Engineer: A helix glutamate, flanked by hydrophobic side chains, marks this site on a YcfA-like protein from Actinomycetota. The binder is a nanobody, numbered sequentially along its chain.

Target: MSPALADLPLRKVVDALKKAGFAHVRTKGSHAVFQNADGRIVVVPQHPTVKRGTLASILRQAGLTPAEFLLLLR

Starting binder: EVQLVESGGRLVRTGGSLRLSCAASGFTSDIRVMGWFRQAPGKEREVVAAISLRFGVTTHASFVKGRFTISRDNAKNTVYLQMNSLKPEDTAVYYCAAITITTTLNPFDFDYWGQGTQVTVSS

Computed backbone of the complex, before any changes:
């Protein structure tokens, strides 16, 4: 799988979530909480780099496939 | 299971325009991304354009330089490729392809393919 989903800067992950219709609604400790119009919740750790495993969790929460996410990145 | 059927390929003159269509049927609610690929004789299949069906975000290969535009009509489960300013180098079989929510083994490979439609651009 080349290129595979790799560790990404937090800013890029958040930008993609916003393009998918998620808005930051609150921060709870070290986690930012995002929500879309359907009420779906995505919880994002506020680390400068989003590790691959965390990214997989974020995509699952958001209901995004890897292909959709990659299109949203660019 | 998803089925893809391309149409609209034909012979056109250099500088002409064509619109290709790809109709999806079967489990169409599972489709997330659709794309157009092409393969000329003796060449590798190459991506032309792709679109997210939910978000409308598109990408186009640099070699089309704004001449081709992918679009969608979700009500008809159809994507289009508007091809303008056609060149002999665009001569190829054009394939529609799709990625679904069940495409988890390789997120960058399209799993469903149409049979192709021939586009021939004469000088």
């Amino acid at each position: 799988m080349s290129p595979a989903l790799a560790d990404l800067p937090l800013r890029k992950v958040v930008d993609a979530l916003k393009k998918a219709g998620f808005a930051h609604v609150r921060t709870k400790g070290s986690h930012a909480v995002f929500q879309n119009a359907d009420g779906r919740i995505v919880v994002v750790p506020q680390h400068p780099t989003v590790k691959r495993g965390t990214l997989a969790s974020i995509l699952r929460q958001a209901g995004l496939t890897p292909a959709e996410f990659l299109l949203l990145l660019r | 299971e998803v089925q893809l059927v391309e149409s609209g390929g034909r012979l056109v003159r250099t500088g002409g325009s064509l619109r290709l269509s790809c109709a999806a049927s079967g489990f169409t609610s599972d489709i997330r991304v659709m794309g157009w690929f092409r393969q000329a004789p003796g060449k590798e299949r190459e991506v032309v354009a792709a679109i997210s069906l939910r978000f409308g975000v598109t990408t186009h290969a640099s070699f089309v330089k704004g001449r081709f535009t992918i679009s969608r009509d979700n009500a008809k489960n159809t994507v289009y490729l508007q091809m303008n300013s056609l060149k002999p180098e665009d001569t190829a079989v054009y394939y529609c392809a799709a990625i679904t929510i069940t495409t988890t083994l390789n997120p960058f490979d399209f799993d469903y393919w149409g049979q192709g439609t021939q586009v021939t651009v004469s000088s």

Analyst: That glutamate is the target's E68, salt-bridged to binder R32 and R54. Every structure and outcome here is a computed best guess, with nothing measured.

Engineer: How does the binder mutant I99R stack up against the start?

Analyst: Far behind in predicted binding, so the start remains the incumbent. I99 in CDR3 rests against target A67, whereas the mutant has no reliable placement. Arginine may be too long or unsuitably charged here.

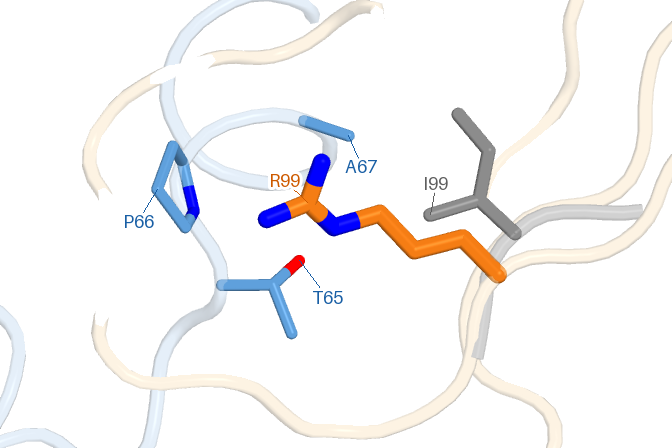
I99R beside target T65, P66 and A67, with the old side chain gray, the new one orange and target residues blue. Each close-up shows one of several predicted models, with close polar atoms joined by dashes; the text goes by what most predictions agree on, which may be fewer bonds.

Engineer: If the incumbent acquires R32T, R54M and N106I, which way does binding move?

Analyst: Downward, the prediction says. Both arginines bridging to target E68 go, as does a CDR3 asparagine grazing target M1, and the pose becomes uncertain. Lost charge pairing is a plausible cause, though no mutation is isolated.

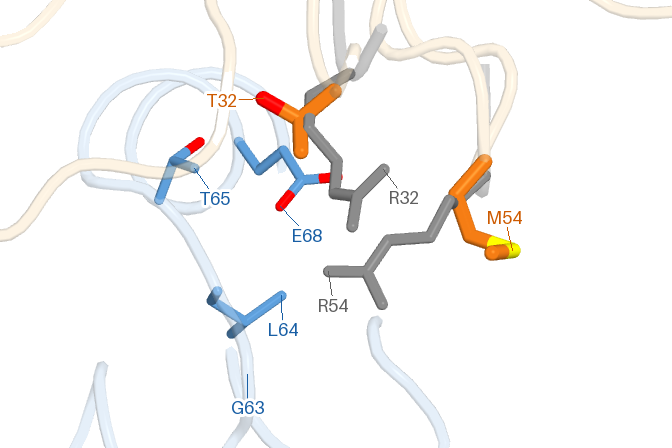
R32T and R54M near target G63, T65 and E68.

Engineer: Is V57S affinity-enhancing, affinity-reducing or neutral?

Analyst: Enhancing, as modelled, and it becomes the incumbent. Both side chains at this CDR2 position lie against target L71, so the contacts don't explain the gain.

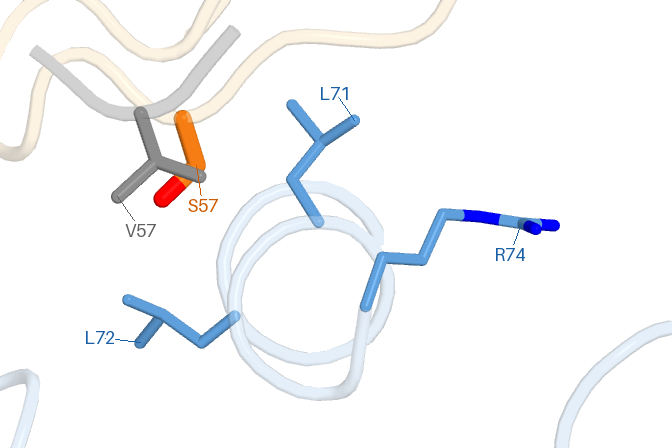
V57S beside target L71, L72 and R74.

Engineer: Does T59G with I99E and I101A count as a gain of binding?

Analyst: Yes, a predicted gain, and all three carry forward. Binder E99 hydrogen-bonds to target T65, where isoleucine only skimmed A67; a carboxylate suits threonine's hydroxyl. Binder G59 largely withdraws from target L71, and position 101 stays peripheral. Binder R32 gains a hydrogen bond to the target's G63 backbone, while A50 and T102 reach target L71 and P66. The credit belongs to the combination.

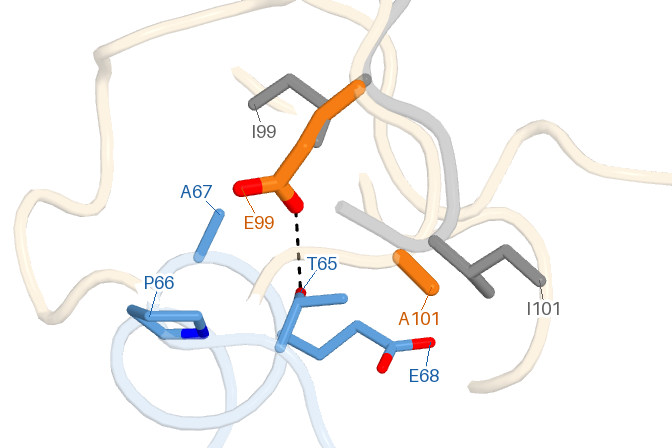
I99E and I101A near target T65, P66, A67 and E68.

Engineer: How does F55M compare with the incumbent?

Analyst: It is computed to trail. The CDR2 phenylalanine covers target A20, L64, E68 and L72, and methionine misses L64. A broad ring probably fills this mostly hydrophobic patch better than a flexible chain.

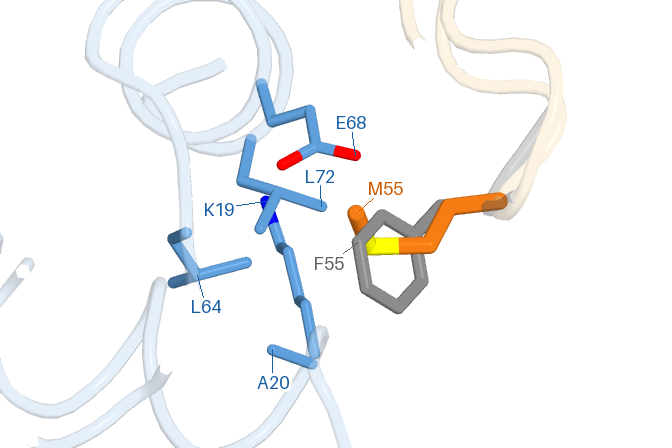
F55M among target A20, L64, E68 and L72.

Engineer: Suppose the incumbent takes R32H. Where does binding go?

Analyst: The expected direction is down. In CDR1, histidine still touches target T65 and E68, but the salt bridge becomes a hydrogen bond and the G63 backbone bond disappears. Binder F108 picks up target S2, apparently too little to replace arginine's reach and charge.

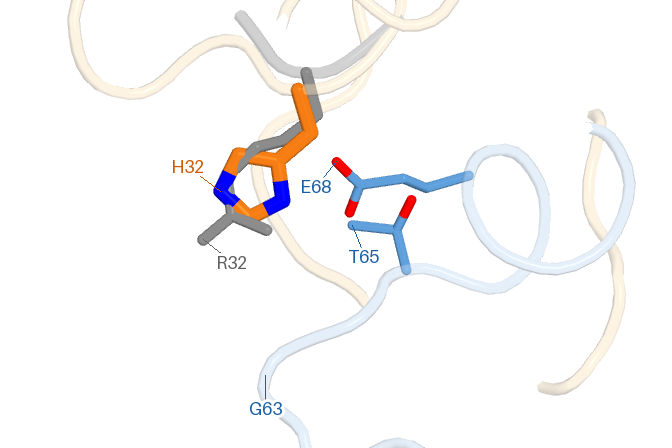
R32H beside target G63, T65 and E68.

Engineer: Classify the mutant with A101Q, L105N and F110E.

Analyst: Affinity-reducing, by prediction. Within CDR3, position 105 trades packing against target R52 and A56 for a backbone hydrogen bond with L5, position 110 lets go of target A67, and 101 remains marginal. Binder F108 also loses target L70. Reduced packing may be responsible, but the mutations can't be separated.

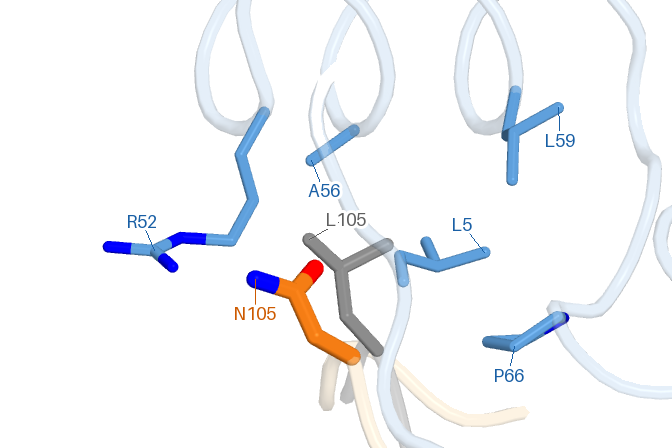
L105N near target L5, R52 and A56.

Engineer: Should F108W be considered a gain-of-binding mutation?

Analyst: Yes, it gains modelled binding and joins the incumbent. The CDR3 phenylalanine meets target L70, whereas tryptophan spans M1, P3 and A67 and hydrogen-bonds to the S2 backbone. Its larger ring and NH donor seem well matched to the target's N-terminus.

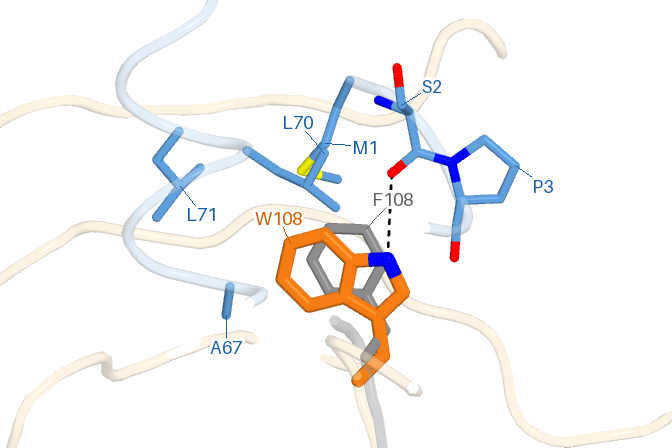
F108W among target M1, S2, P3, A67 and L70.

Engineer: Where does S57P stand against the incumbent?

Analyst: Behind it in the prediction. Contact with target L71 persists, but binder P107 loses target A4. Proline's constrained backbone may disturb CDR2 and alter how the binder sits.

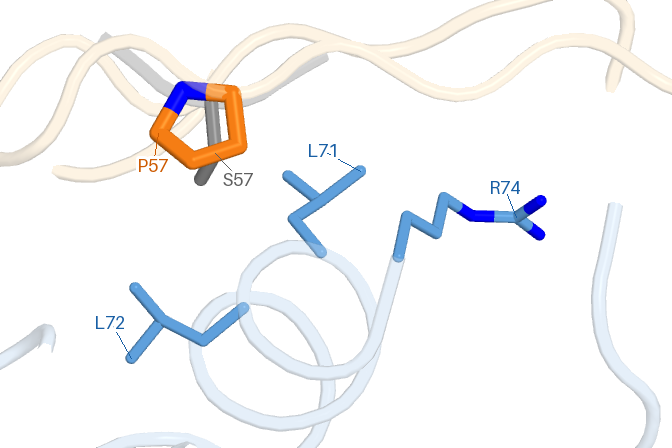
S57P beside target L71, L72 and R74.

Engineer: And with S57I, which way would binding move?

Analyst: Downward, as computed. Isoleucine keeps target L71 and adds L72, and binder L105 gains a backbone hydrogen bond with target L5. These contacts don't account for the decline: touching more need not mean ranking higher.

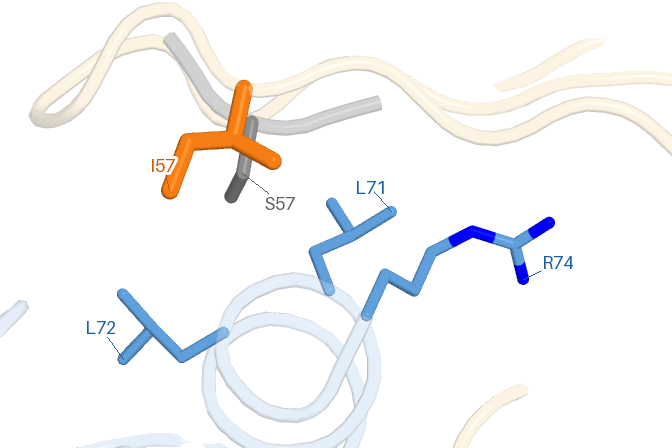
S57I beside target L71, L72 and R74.

Engineer: Which affinity class does W108Y fall into?

Analyst: Strongly reducing, by prediction. Tyrosine settles on target L70, as phenylalanine does, giving up M1, P3, A67 and the S2 hydrogen bond, although binder L105 gains a backbone bond to target L5. Being aromatic and able to donate a hydrogen bond seems insufficient without tryptophan's shape.

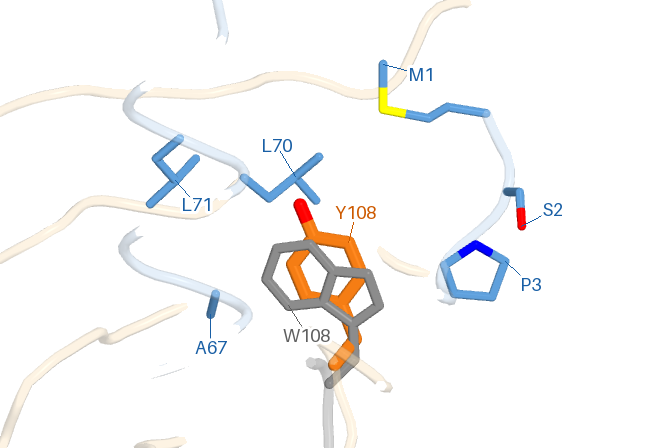
W108Y among target M1, S2, P3, A67 and L70.

Engineer: Is S52W a gain-of-binding mutation?

Analyst: No, the predicted loss is large. The binder's CDR2 serine only brushes target E68 and L71, and the mutant cannot be placed with confidence. There is probably no room for so much bulk.

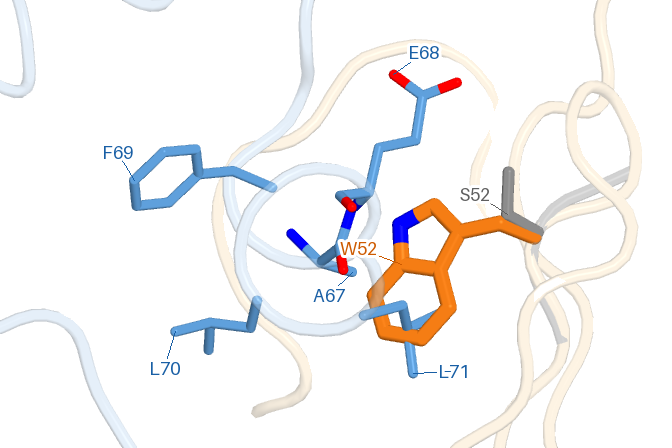
S52W laid onto the earlier design's pose, near target A67, E68 and L71.

Engineer: How does R54T with S57D and T58R stack up?

Analyst: Behind the incumbent in modelled binding. In CDR2, T54 hydrogen-bonds to target E68 but lacks arginine's salt bridge and G63 backbone bond. Binder D57 still meets target L71, and R58 hardly reaches it. Losing R54 is the likeliest cause, though the other mutations may contribute.

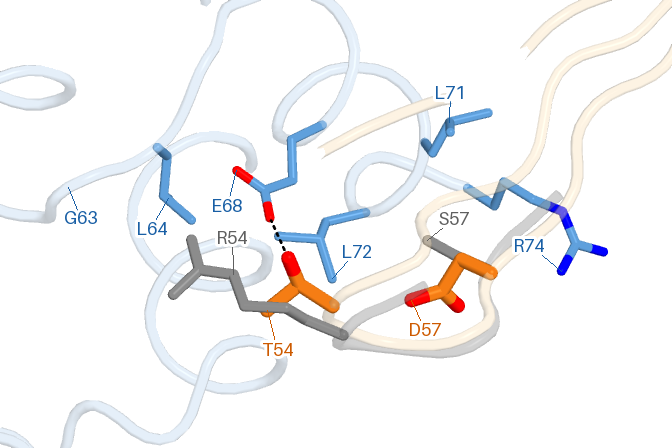
S57D and R54T near target G63, E68 and L71.

Engineer: If the incumbent acquires S52V, R54F and L105D, what happens to binding?

Analyst: It is expected to fall steeply. Binder V52 sits closer against target E68 and L71, and W108 adds target L71. However, binder F54 forfeits the bonds to target G63 and E68, D105 abandons target L5, R52 and A56, and binder V33 loses target A67. Every mutant lacking R54 fares worse, but each carries other mutations too.

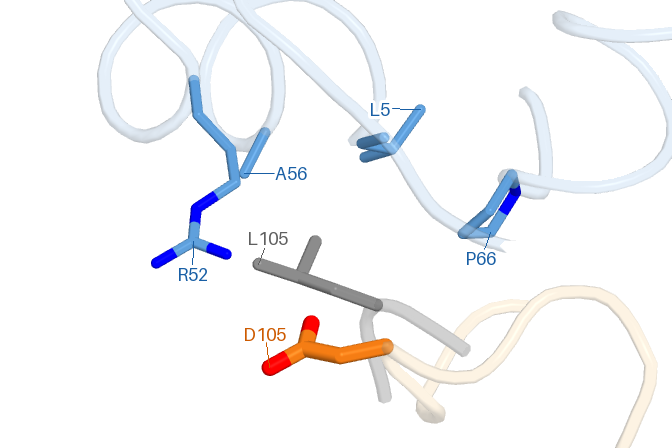
L105D near target L5, R52 and A56.

Engineer: Classify E99S for affinity.

Analyst: Sharply reducing, as computed. Serine loses the hold on target T65 and the pose shifts. Binder R32 loses its bond to target G63, L105 slides from target R52 and A56 to M1 and P3, and binder T104 meets target A4. This single mutation suggests that glutamate's reach helps set the whole orientation.

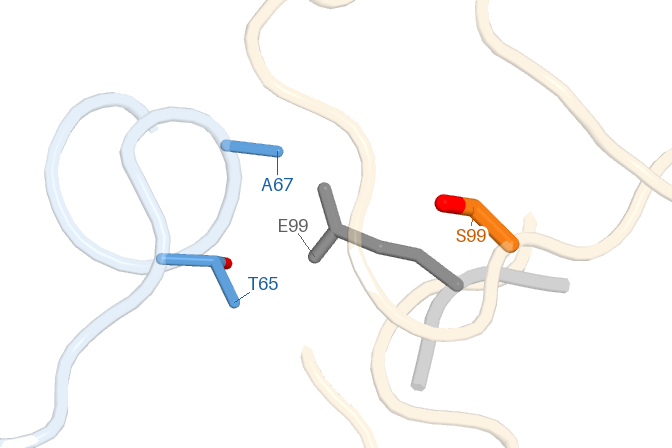
E99S beside target T65 and A67.

Engineer: Should L105G count as a gain of binding?

Analyst: Yes, it is predicted to gain, and it is kept. Glycine gives up leucine's contacts with target L5, R52 and A56, while binder W108 adds target L71. A more flexible CDR3 may let the tryptophan settle better. It also cautions against blaming the L105N and L105D combinations on lost leucine packing.

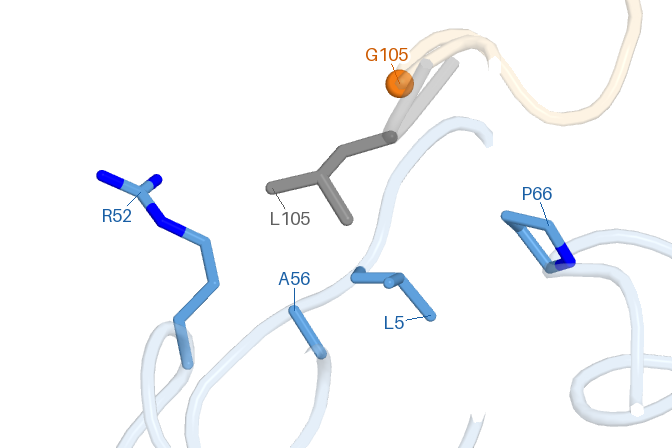
L105G near target L5, R52 and A56.

Engineer: Which design is best overall?

Analyst: The one carrying V57S, T59G, I99E, I101A, L105G and F108W. Its predicted binding is far better than the start's, with a confidently modelled interface.

Its sequence: EVQLVESGGRLVRTGGSLRLSCAASGFTSDIRVMGWFRQAPGKEREVVAAISLRFGSTGHASFVKGRFTISRDNAKNTVYLQMNSLKPEDTAVYYCAAETATTTGNPWDFDYWGQGTQVTVSS

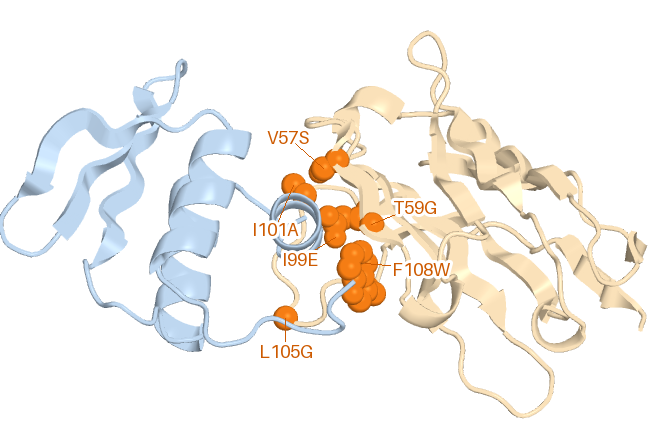
The whole final complex, target pale blue and binder pale orange, with side chains that differ from the start as orange spheres.

Engineer: What does this target want from a binder?

Analyst: The predictions favor long polar anchors: arginines at binder 32 and 54 for target E68 and the G63 backbone, and glutamate at 99 for target T65. Around them, they favor phenylalanine at 55 over target A20, L64 and L72, and tryptophan at 108 between the target's N-terminus and helix. Binder V33, P107 and F110 add hydrophobic packing around target A67.

Small residues do best at two other binder positions, serine at 57 and glycine at 105, even though larger ones touch more. The predictions argue against arginine or serine at 99, tryptophan's bulk at 52, proline or branched hydrophobes at 57, smaller rings at 108, and giving up the salt bridges to target E68.